Nanobody edits against a bacterial acyl carrier protein

The target is a bacterial acyl carrier protein, a small acidic protein that carries growing chains during fatty acid synthesis. The site is a mostly helical surface near its C-terminus. Every structure and binding effect here is computed, and none is measured.

Target sequence: MSTFDKVKEVIVDKLGVEEDKIETSSSFVDDLGADSLDTVELIMQLEEEFGIEIPDESAEKMTTVQQAVDYIEENQ

Starting nanobody: QVQLQESGGGLVQAGGSLRLSCTASGRTDELKAMGWFRQAPGKEREFVATVLWKSGRTDYADSVKGRFTISRDNAKNTVYLQMNSLKPEDTAVYYCAADEDFLTREERYYDYWGQGTQVTVSS

Predicted starting complex, target first:
Amino acid sequence: MSTFDKVKEVIVDKLGVEEDKIETSSSFVDDLGADSLDTVELIMQLEEEFGIEIPDESAEKMTTVQQAVDYIEENQ
Amino acid sequence: QVQLQESGGGLVQAGGSLRLSCTASGRTDELKAMGWFRQAPGKEREFVATVLWKSGRTDYADSVKGRFTISRDNAKNTVYLQMNSLKPEDTAVYYCAADEDFLTREERYYDYWGQGTQVTVSS
């Protein structure tokens, strides 16, 4: 499975959105409907799923699905 | 900690080509993205292109898509900007920039900057 496919599964699980509505360009807040609690929980789940750390500074900049995928792939 | 050195700028006729290089030195093992910004006289510095170090994923400003190509040589810690079909409006100082997180168009997130290299496109 690609990193995007794994991230998409986490998004479906945490946000309950339809899988086909998730694109790399999607904004977590604006397109996928995440609130601030959802965003925190999403970051924590990504850390656990991929075995990485996402510092608050990096998480603050991470607003789209592509940015999450980029971060994960560059930090594994 | 990280030093960036640009080269390859100069004077060129409209329609011509130039290739810029930027070499990173120092603590480069944590760099995740490198790219180019430019600043024309009297304008704010603007995003040109960036590339991710591992994946090679790229992003380009709309004004340069199809004309400019960014590439990297990880063994040399170097990124290149191939600029084709140059226009007078491409005249600017071009800055190399590097970031430790991920690909972004926002200059405020880039921690490391080169000194700039002048590109002048005559009509």
């Amino acid at each position: 499975m690609s990193t995007f496919d794994k991230v998409k599964e986490v998004i479906v699980d945490k946000l309950g959105v339809e899988e086909d509505k998730i694109e790399t360009s999607s904004s977590f807040v604006d397109d996928l409907g995440a609130d601030s609690l959802d965003t925190v929980e999403l970051i924590m789940q990504l850390e656990e799923e991929f075995g990485i750390e996402i510092p608050d500074e990096s998480a603050e900049k991470m607003t789209t699905v592509q940015q999450a995928v980029d971060y994960i792939e560059e930090n594994q | 900690q990280v030093q960036l050195q640009e080269s390859g700028g100069g004077l060129v006729q409209a329609g011509g080509s130039l290739r810029l290089s930027c070499t990173a030195s120092g603590r480069t093992d944590e760099l995740k993205a490198m790219g180019w910004f430019r600043q024309a006289p009297g304008k704010e510095r603007e995003f040109v292109a960036t590339v991710l170090w591992k994946s090679g994923r790229t992003d380009y400003a709309d004004s340069v898509k199809g004309r400019f190509t960014i590439s990297r040589d990880n063994a040399k810690n170097t990124v290149y900007l191939q600029m084709n079909s140059l226009k007078p409006e491409d005249t600017a100082v071009y800055y190399c920039a590097a970031d430790e997180d991920f690909l972004t168009r926002e200059e405020r997130y880039y921690d490391y900057w080169g000194q700039g290299t002048q590109v002048t496109v005559s009509s």

Numbering is sequential along each chain. At the start, the binder's K32 in CDR1 and its CDR2 loop gather around the target's E74, while CDR3 lies against the target's K61, Q67 and Y71. Each trial edits the best design so far, called the incumbent.

Trial 1 is S55Y+F102D. According to the prediction, it makes the binder worse at holding the target. In CDR2, S55 makes a backbone hydrogen bond to the target's E74, and in CDR3, F102 rests on the target's K61, Q67 and Y71. The variant has no reliable placement. Trading a packed ring for a short acid is a plausible cause, though the bulky tyrosine may contribute.

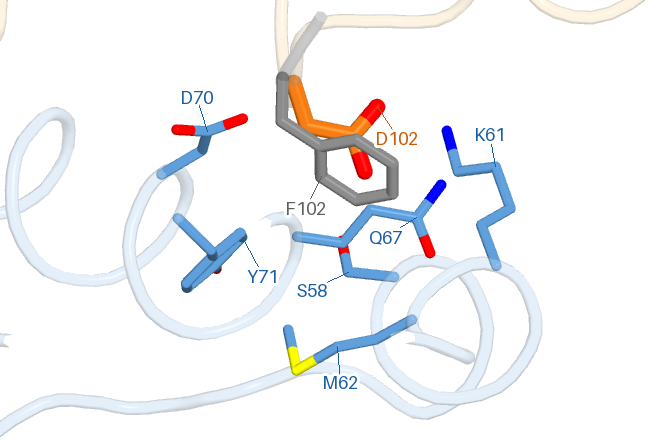
F102D, laid onto the earlier pose near the target's K61, Q67 and Y71, with the old side chain gray, the new one orange and target residues blue. Only one of the repeated predictions is pictured each time, with dashes for its possible hydrogen bonds; a bond that most other predictions lack is treated as absent in the text.

Trial 2 is D101N+Y109F, both in CDR3. One would expect it to bind more weakly than the incumbent. D101 hydrogen bonds to the target's S58 and forms a salt bridge with its K61, against which the binder's Y109 also packs. The edits remove a charge and a hydroxyl, and the pose becomes uncertain. The salt bridge may matter more than relief from the target's nearby, like-charged E57.

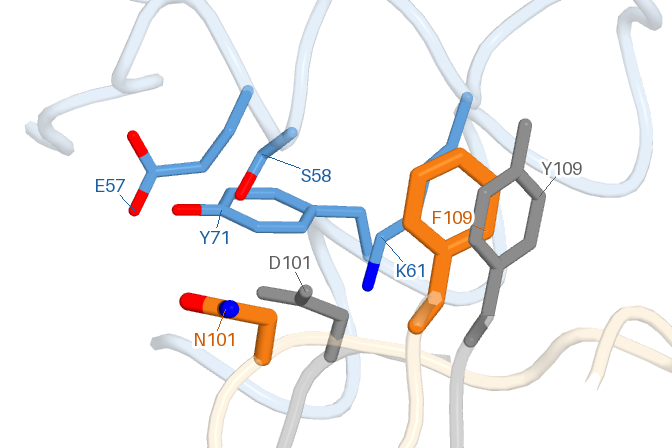
D101N+Y109F beside the target's E57, S58, K61 and Y71.

Trial 3, W53Y+S55T in CDR2, is predicted to enhance affinity. Y53 only grazes the target's E74, as the tryptophan did. T55 keeps the backbone bond to E74, adds a further hydrogen bond to it and packs against the target's E73. The binder's D101 also no longer sits close to the target's E57. These changes may together account for the gain, and both edits are carried forward.

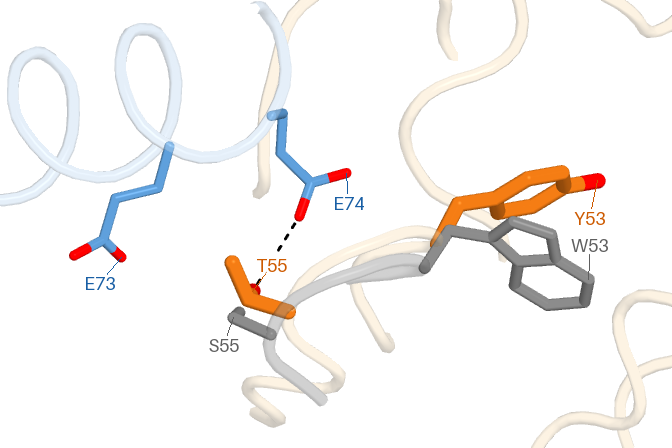
W53Y+S55T beside the target's E73 and E74.

Trial 4 is L52S+L103R. After these edits, the binder is expected to show a large loss in affinity. L52 in CDR2 leans on the target's D70 and E74, and L103 in CDR3 brushes its Q67 and D70. Both leucines become polar, and no trustworthy pose emerges. An arginine near an acid looks attractive, but evidently does not rescue this pair.

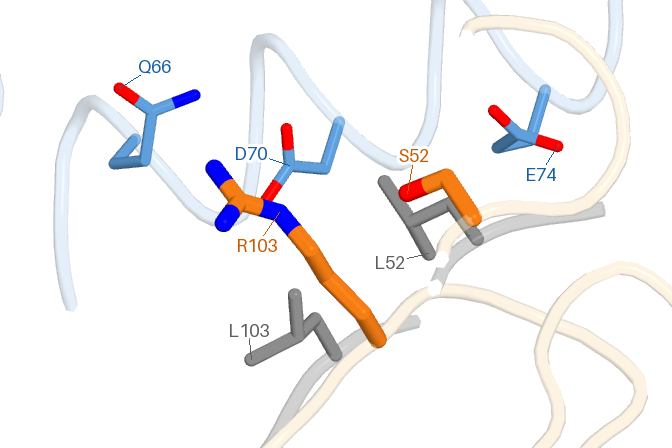
L52S+L103R beside the target's Q66, D70 and E74.

Trial 5 is L52G+Y53L, and the model says it strengthens the interface. G52 gives up the leucine's packing and only skims the target's E74, but L53 now makes a backbone hydrogen bond to that residue. The binder's T55 gains packing on E74, and its D101 gains packing on the target's Y71 and a backbone bond to N75. Less bulk may let the loops settle closer. This variant becomes the incumbent.

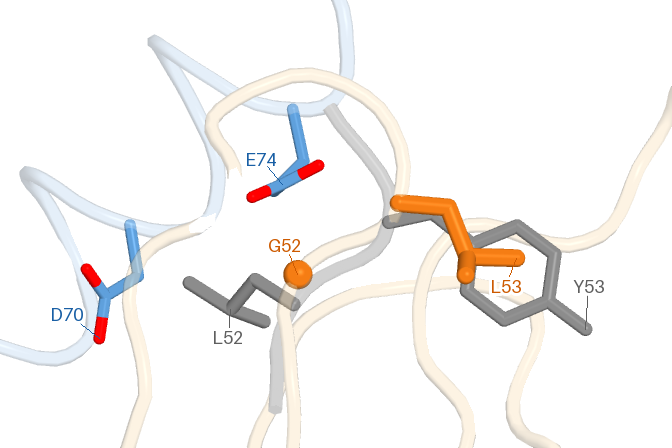
L52G+Y53L beside the target's D70 and E74.

Trial 6 is G52Y+R57K. According to the prediction, it leaves the binder far worse at holding the target. The binder's R57 in CDR2 lies against the target's Q66 and forms a salt bridge with D70. Lysine keeps the charge but lacks arginine's broad, forked tip, while tyrosine may crowd the space at position 52. With no dependable pose, neither explanation can be checked.

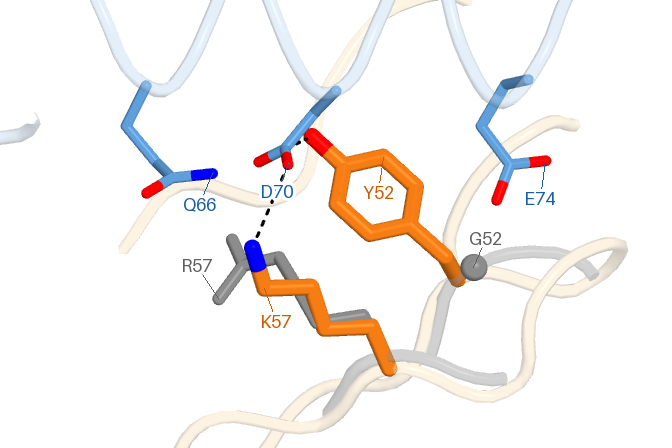
G52Y+R57K beside the target's Q66, D70 and E74.

Trial 7 is K32P+F102Y, which one would expect to bind much more weakly than the incumbent. K32 packs on the target's E74 and N75 and hydrogen bonds to N75, whereas proline hardly reaches E74. The binder's L53 also loses its backbone bond to E74. Y102 stays well packed and gains hydrogen bonds to the backbone of the target's S58 and M62, so the loosened grip on the helix end is the likelier cost.

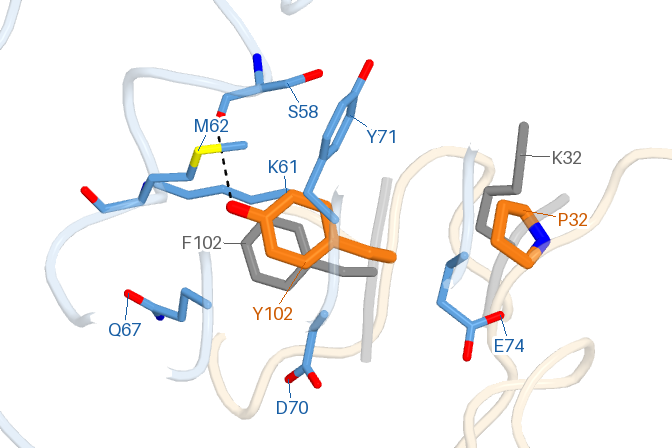
K32P+F102Y beside the target's S58, M62, Y71 and E74.

Trial 8, L103F+T104I, is predicted to reduce affinity sharply. In the incumbent's CDR3, L103 packs against the target's D70 and T104 just meets its Q67. The variant cannot be placed with confidence. Added hydrophobic bulk may fit poorly against this polar edge, or may reshape the loop that presents F102.

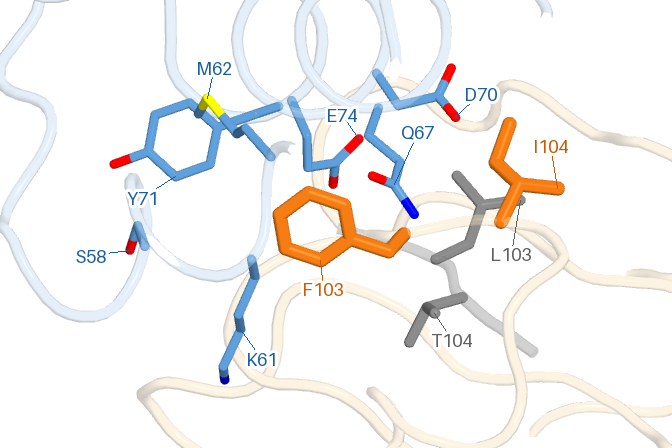
L103F+T104I beside the target's K61, Q67, D70 and Y71.

Trial 9 is K54R+L103M, after which the binder is expected to show a large drop in affinity. In CDR2, R54 keeps the lysine's contacts with the target's E74 and Q76, adding packing on Q76 and a bond to the E73 backbone. The binder's R57 gains a salt bridge with the target's E73 but leaves Q66, and M103 retains only a glancing contact with the target's D70. The lost packing may matter, but the contacts do not explain so large a drop.

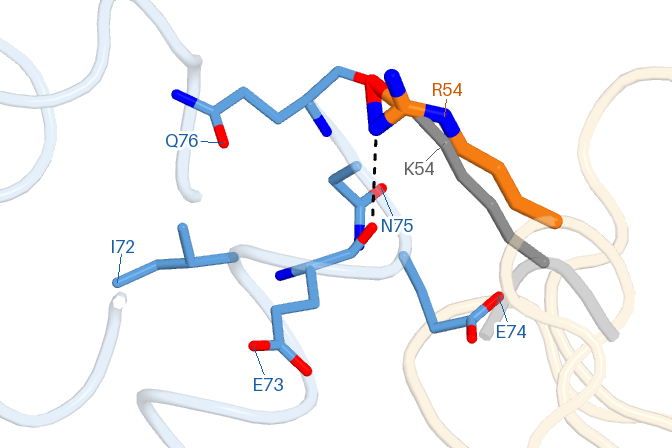
K54R beside the target's E73, E74, N75 and Q76.

Trial 10 is K32R+T55S, and the model says it strengthens the interface. R32 keeps the packing on the target's E74 and the hydrogen bond to N75, and adds a bond to the E74 backbone. Arginine's several donors plausibly suit the exposed carbonyls at a helix end. S55, the starting residue restored, gives up threonine's packing but preserves its hydrogen bonds to E74. Both edits join the incumbent.

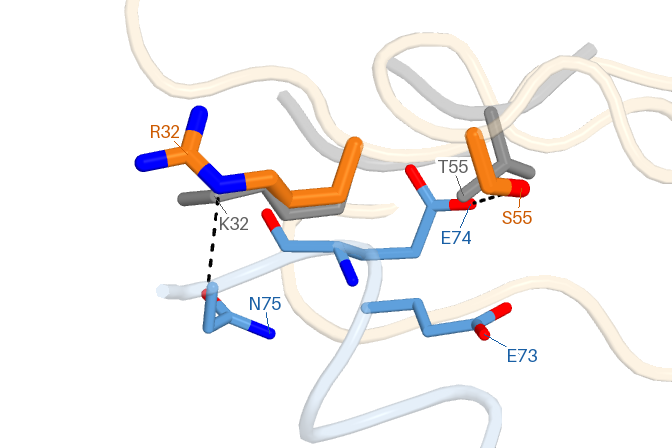
K32R+T55S beside the target's E73, E74 and N75.

Trial 11 is G52R+R57A. According to the prediction, it greatly weakens the binder's hold. Alanine cannot make R57's salt bridge with the target's D70 or reach its Q66, and a long side chain now replaces the glycine beside the target's E74. No credible pose results, suggesting that the positive charge cannot simply be moved along CDR2.

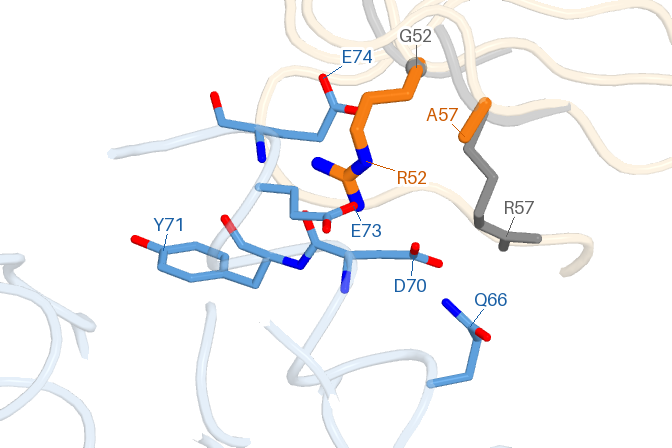
G52R+R57A, laid onto the earlier pose near the target's Q66, D70 and E74.

Trial 12 is L53F+K54E. One would expect it to bind far more weakly than the incumbent. Both positions keep their backbone bonds to the target's E74, and E54 still packs there, while the binder's F102 loses contact with the target's M62. So little changes that charge is a reasonable suspect, since the new glutamate sits near the target's acidic E73 and E74. The phenylalanine may share the cost.

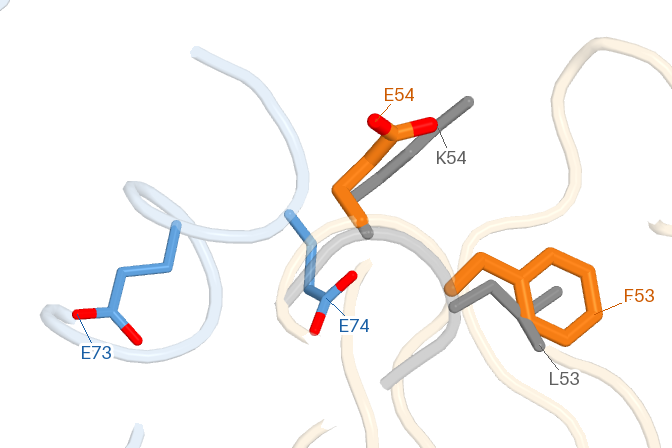
L53F+K54E beside the target's E73 and E74.

Trial 13, G52S+K54R, is predicted to lower affinity greatly. G52 and K54 both lie by the target's E74, and replacing them leaves the binding mode unresolved. R54 still gave a defined pose in trial 9, which hints that even serine disturbs position 52, though each residue has now appeared in two losing pairs.

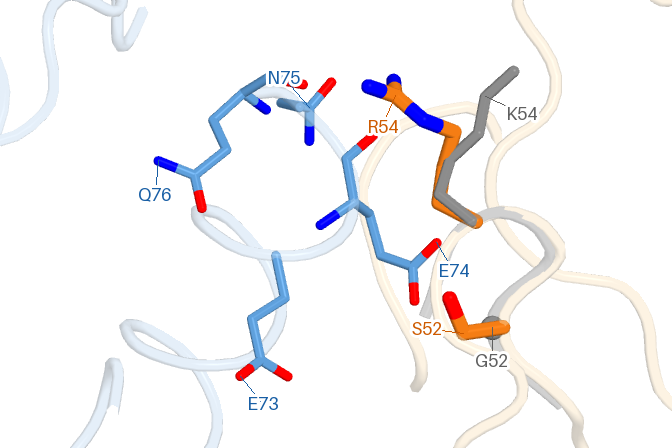
G52S+K54R, laid onto the earlier pose near the target's E73, E74, N75 and Q76.

Trial 14 is K54Y+S55N. After these edits, the binder is expected to show roughly the incumbent's affinity. Y54 reproduces the lysine's backbone bond and packing on the target's E74, so a positive charge seems dispensable here. N55 keeps its backbone bond to E74 but trades serine's other bond for ones to the target's D70 and E73, and packs on E73. The binder's D101 loses its bond to the target's N75. Gains and losses appear to cancel, and the incumbent stays.

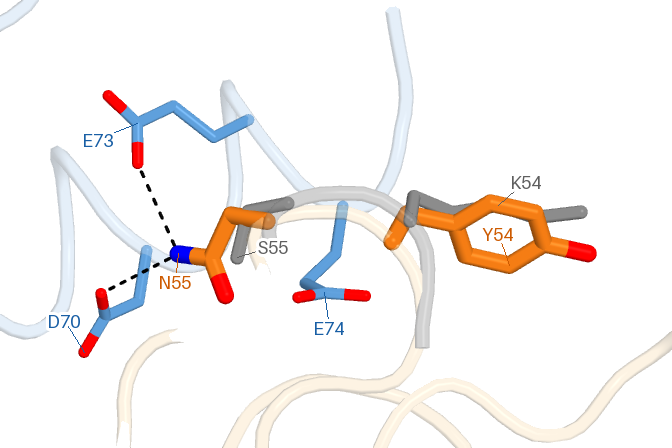
K54Y+S55N beside the target's D70, E73 and E74.

Trial 15 is L53D+S55G, and the model says it weakens the interface severely. L53 and S55 both hydrogen bond to the target's E74 in the incumbent, while the variant finds no convincing pose. Aspartate probably meets repulsion from this acidic patch, and glycine removes a hydroxyl and may loosen the loop.

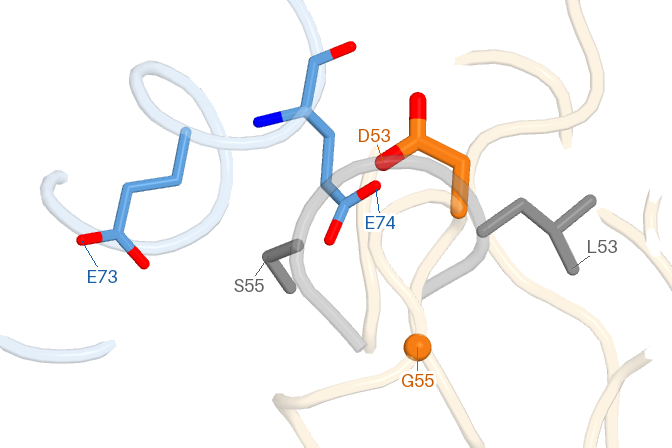
L53D+S55G, laid onto the earlier pose near the target's E73 and E74.

Trial 16 is T104P+Y109N. According to the prediction, it makes the binder much worse at holding the target. P104 loses threonine's faint contact with the target's Q67. N109 still meets the target's K61, but the binder's D101 no longer packs there, although R57 gains packing on the target's D70. Proline or the missing ring may distort CDR3, but these modest shifts hardly explain the size of the loss.

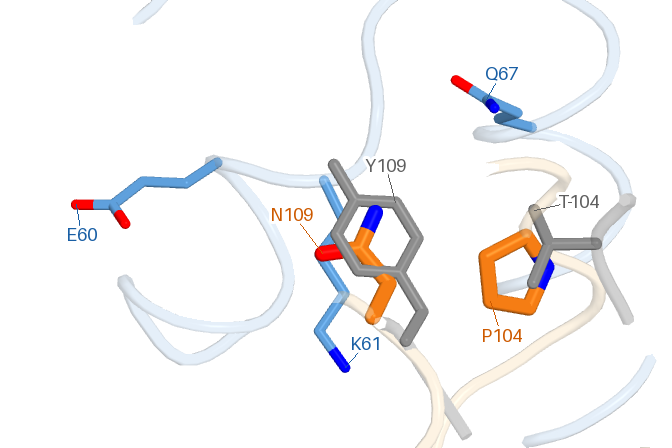
T104P+Y109N beside the target's E60, K61 and Q67.

Trial 17, R32I+D101G, would be expected to bind far more weakly than the incumbent. Isoleucine cannot supply R32's hydrogen bonds to the target's E74 and N75, and glycine removes D101's salt bridge with the target's K61 and bond to S58. No reliable pose remains, probably because polar anchors on both sides of the site disappear together.

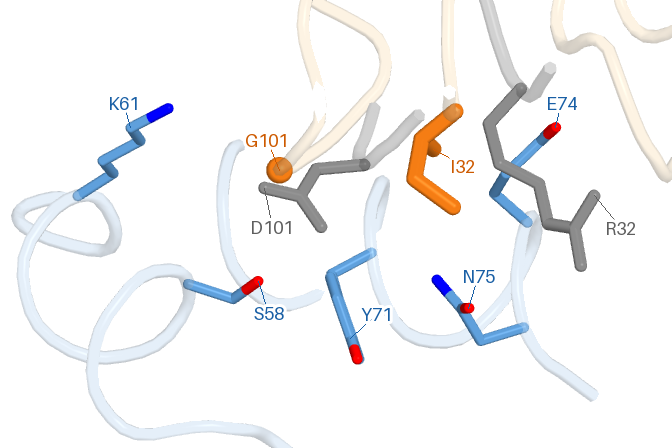
R32I+D101G beside the target's S58, K61, Y71, E74 and N75.

The best design is the incumbent from trial 10, which differs from the start by K32R+L52G+W53L. It is predicted to bind far better than the start, with a confidently modelled interface.

Final nanobody: QVQLQESGGGLVQAGGSLRLSCTASGRTDELRAMGWFRQAPGKEREFVATVGLKSGRTDYADSVKGRFTISRDNAKNTVYLQMNSLKPEDTAVYYCAADEDFLTREERYYDYWGQGTQVTVSS

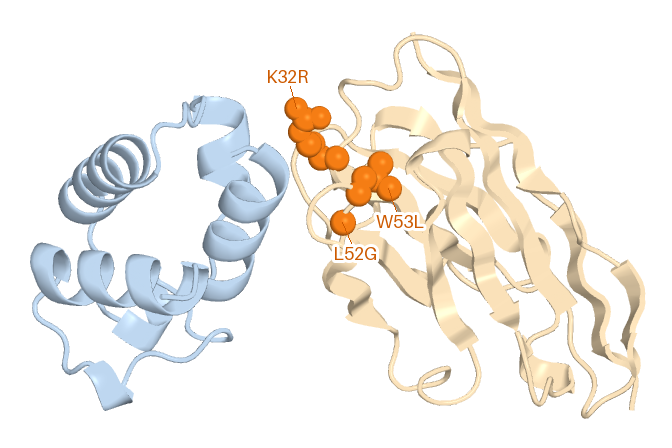
The final complex, with the target pale blue, the binder pale orange and side chains that differ from the start as orange spheres.

The predictions favor a binder that surrounds the target's E74 with hydrogen bonds, from arginine at binder position 32 and the backbone of positions 53 to 55. They favor glycine at 52, leucine at 53, and a small polar residue such as serine or threonine at 55. Position 54 takes lysine, or tyrosine when paired with N55. Further along the site, they favor the binder's R57 paired with the target's D70, its D101 paired with the target's K61, and its F102 ring lying across the target's K61, M62, Q67, D70 and Y71, supported by the binder's L103 and Y109.

The predictions disfavor acids at binder positions 53, 54 and 102, arginine at 54, giving up the glycine at 52, replacing L103 or T104, and removing the charges at 32, 57 or 101. Because every trial pairs its edits, these preferences are inferences, and none is isolated to a single residue.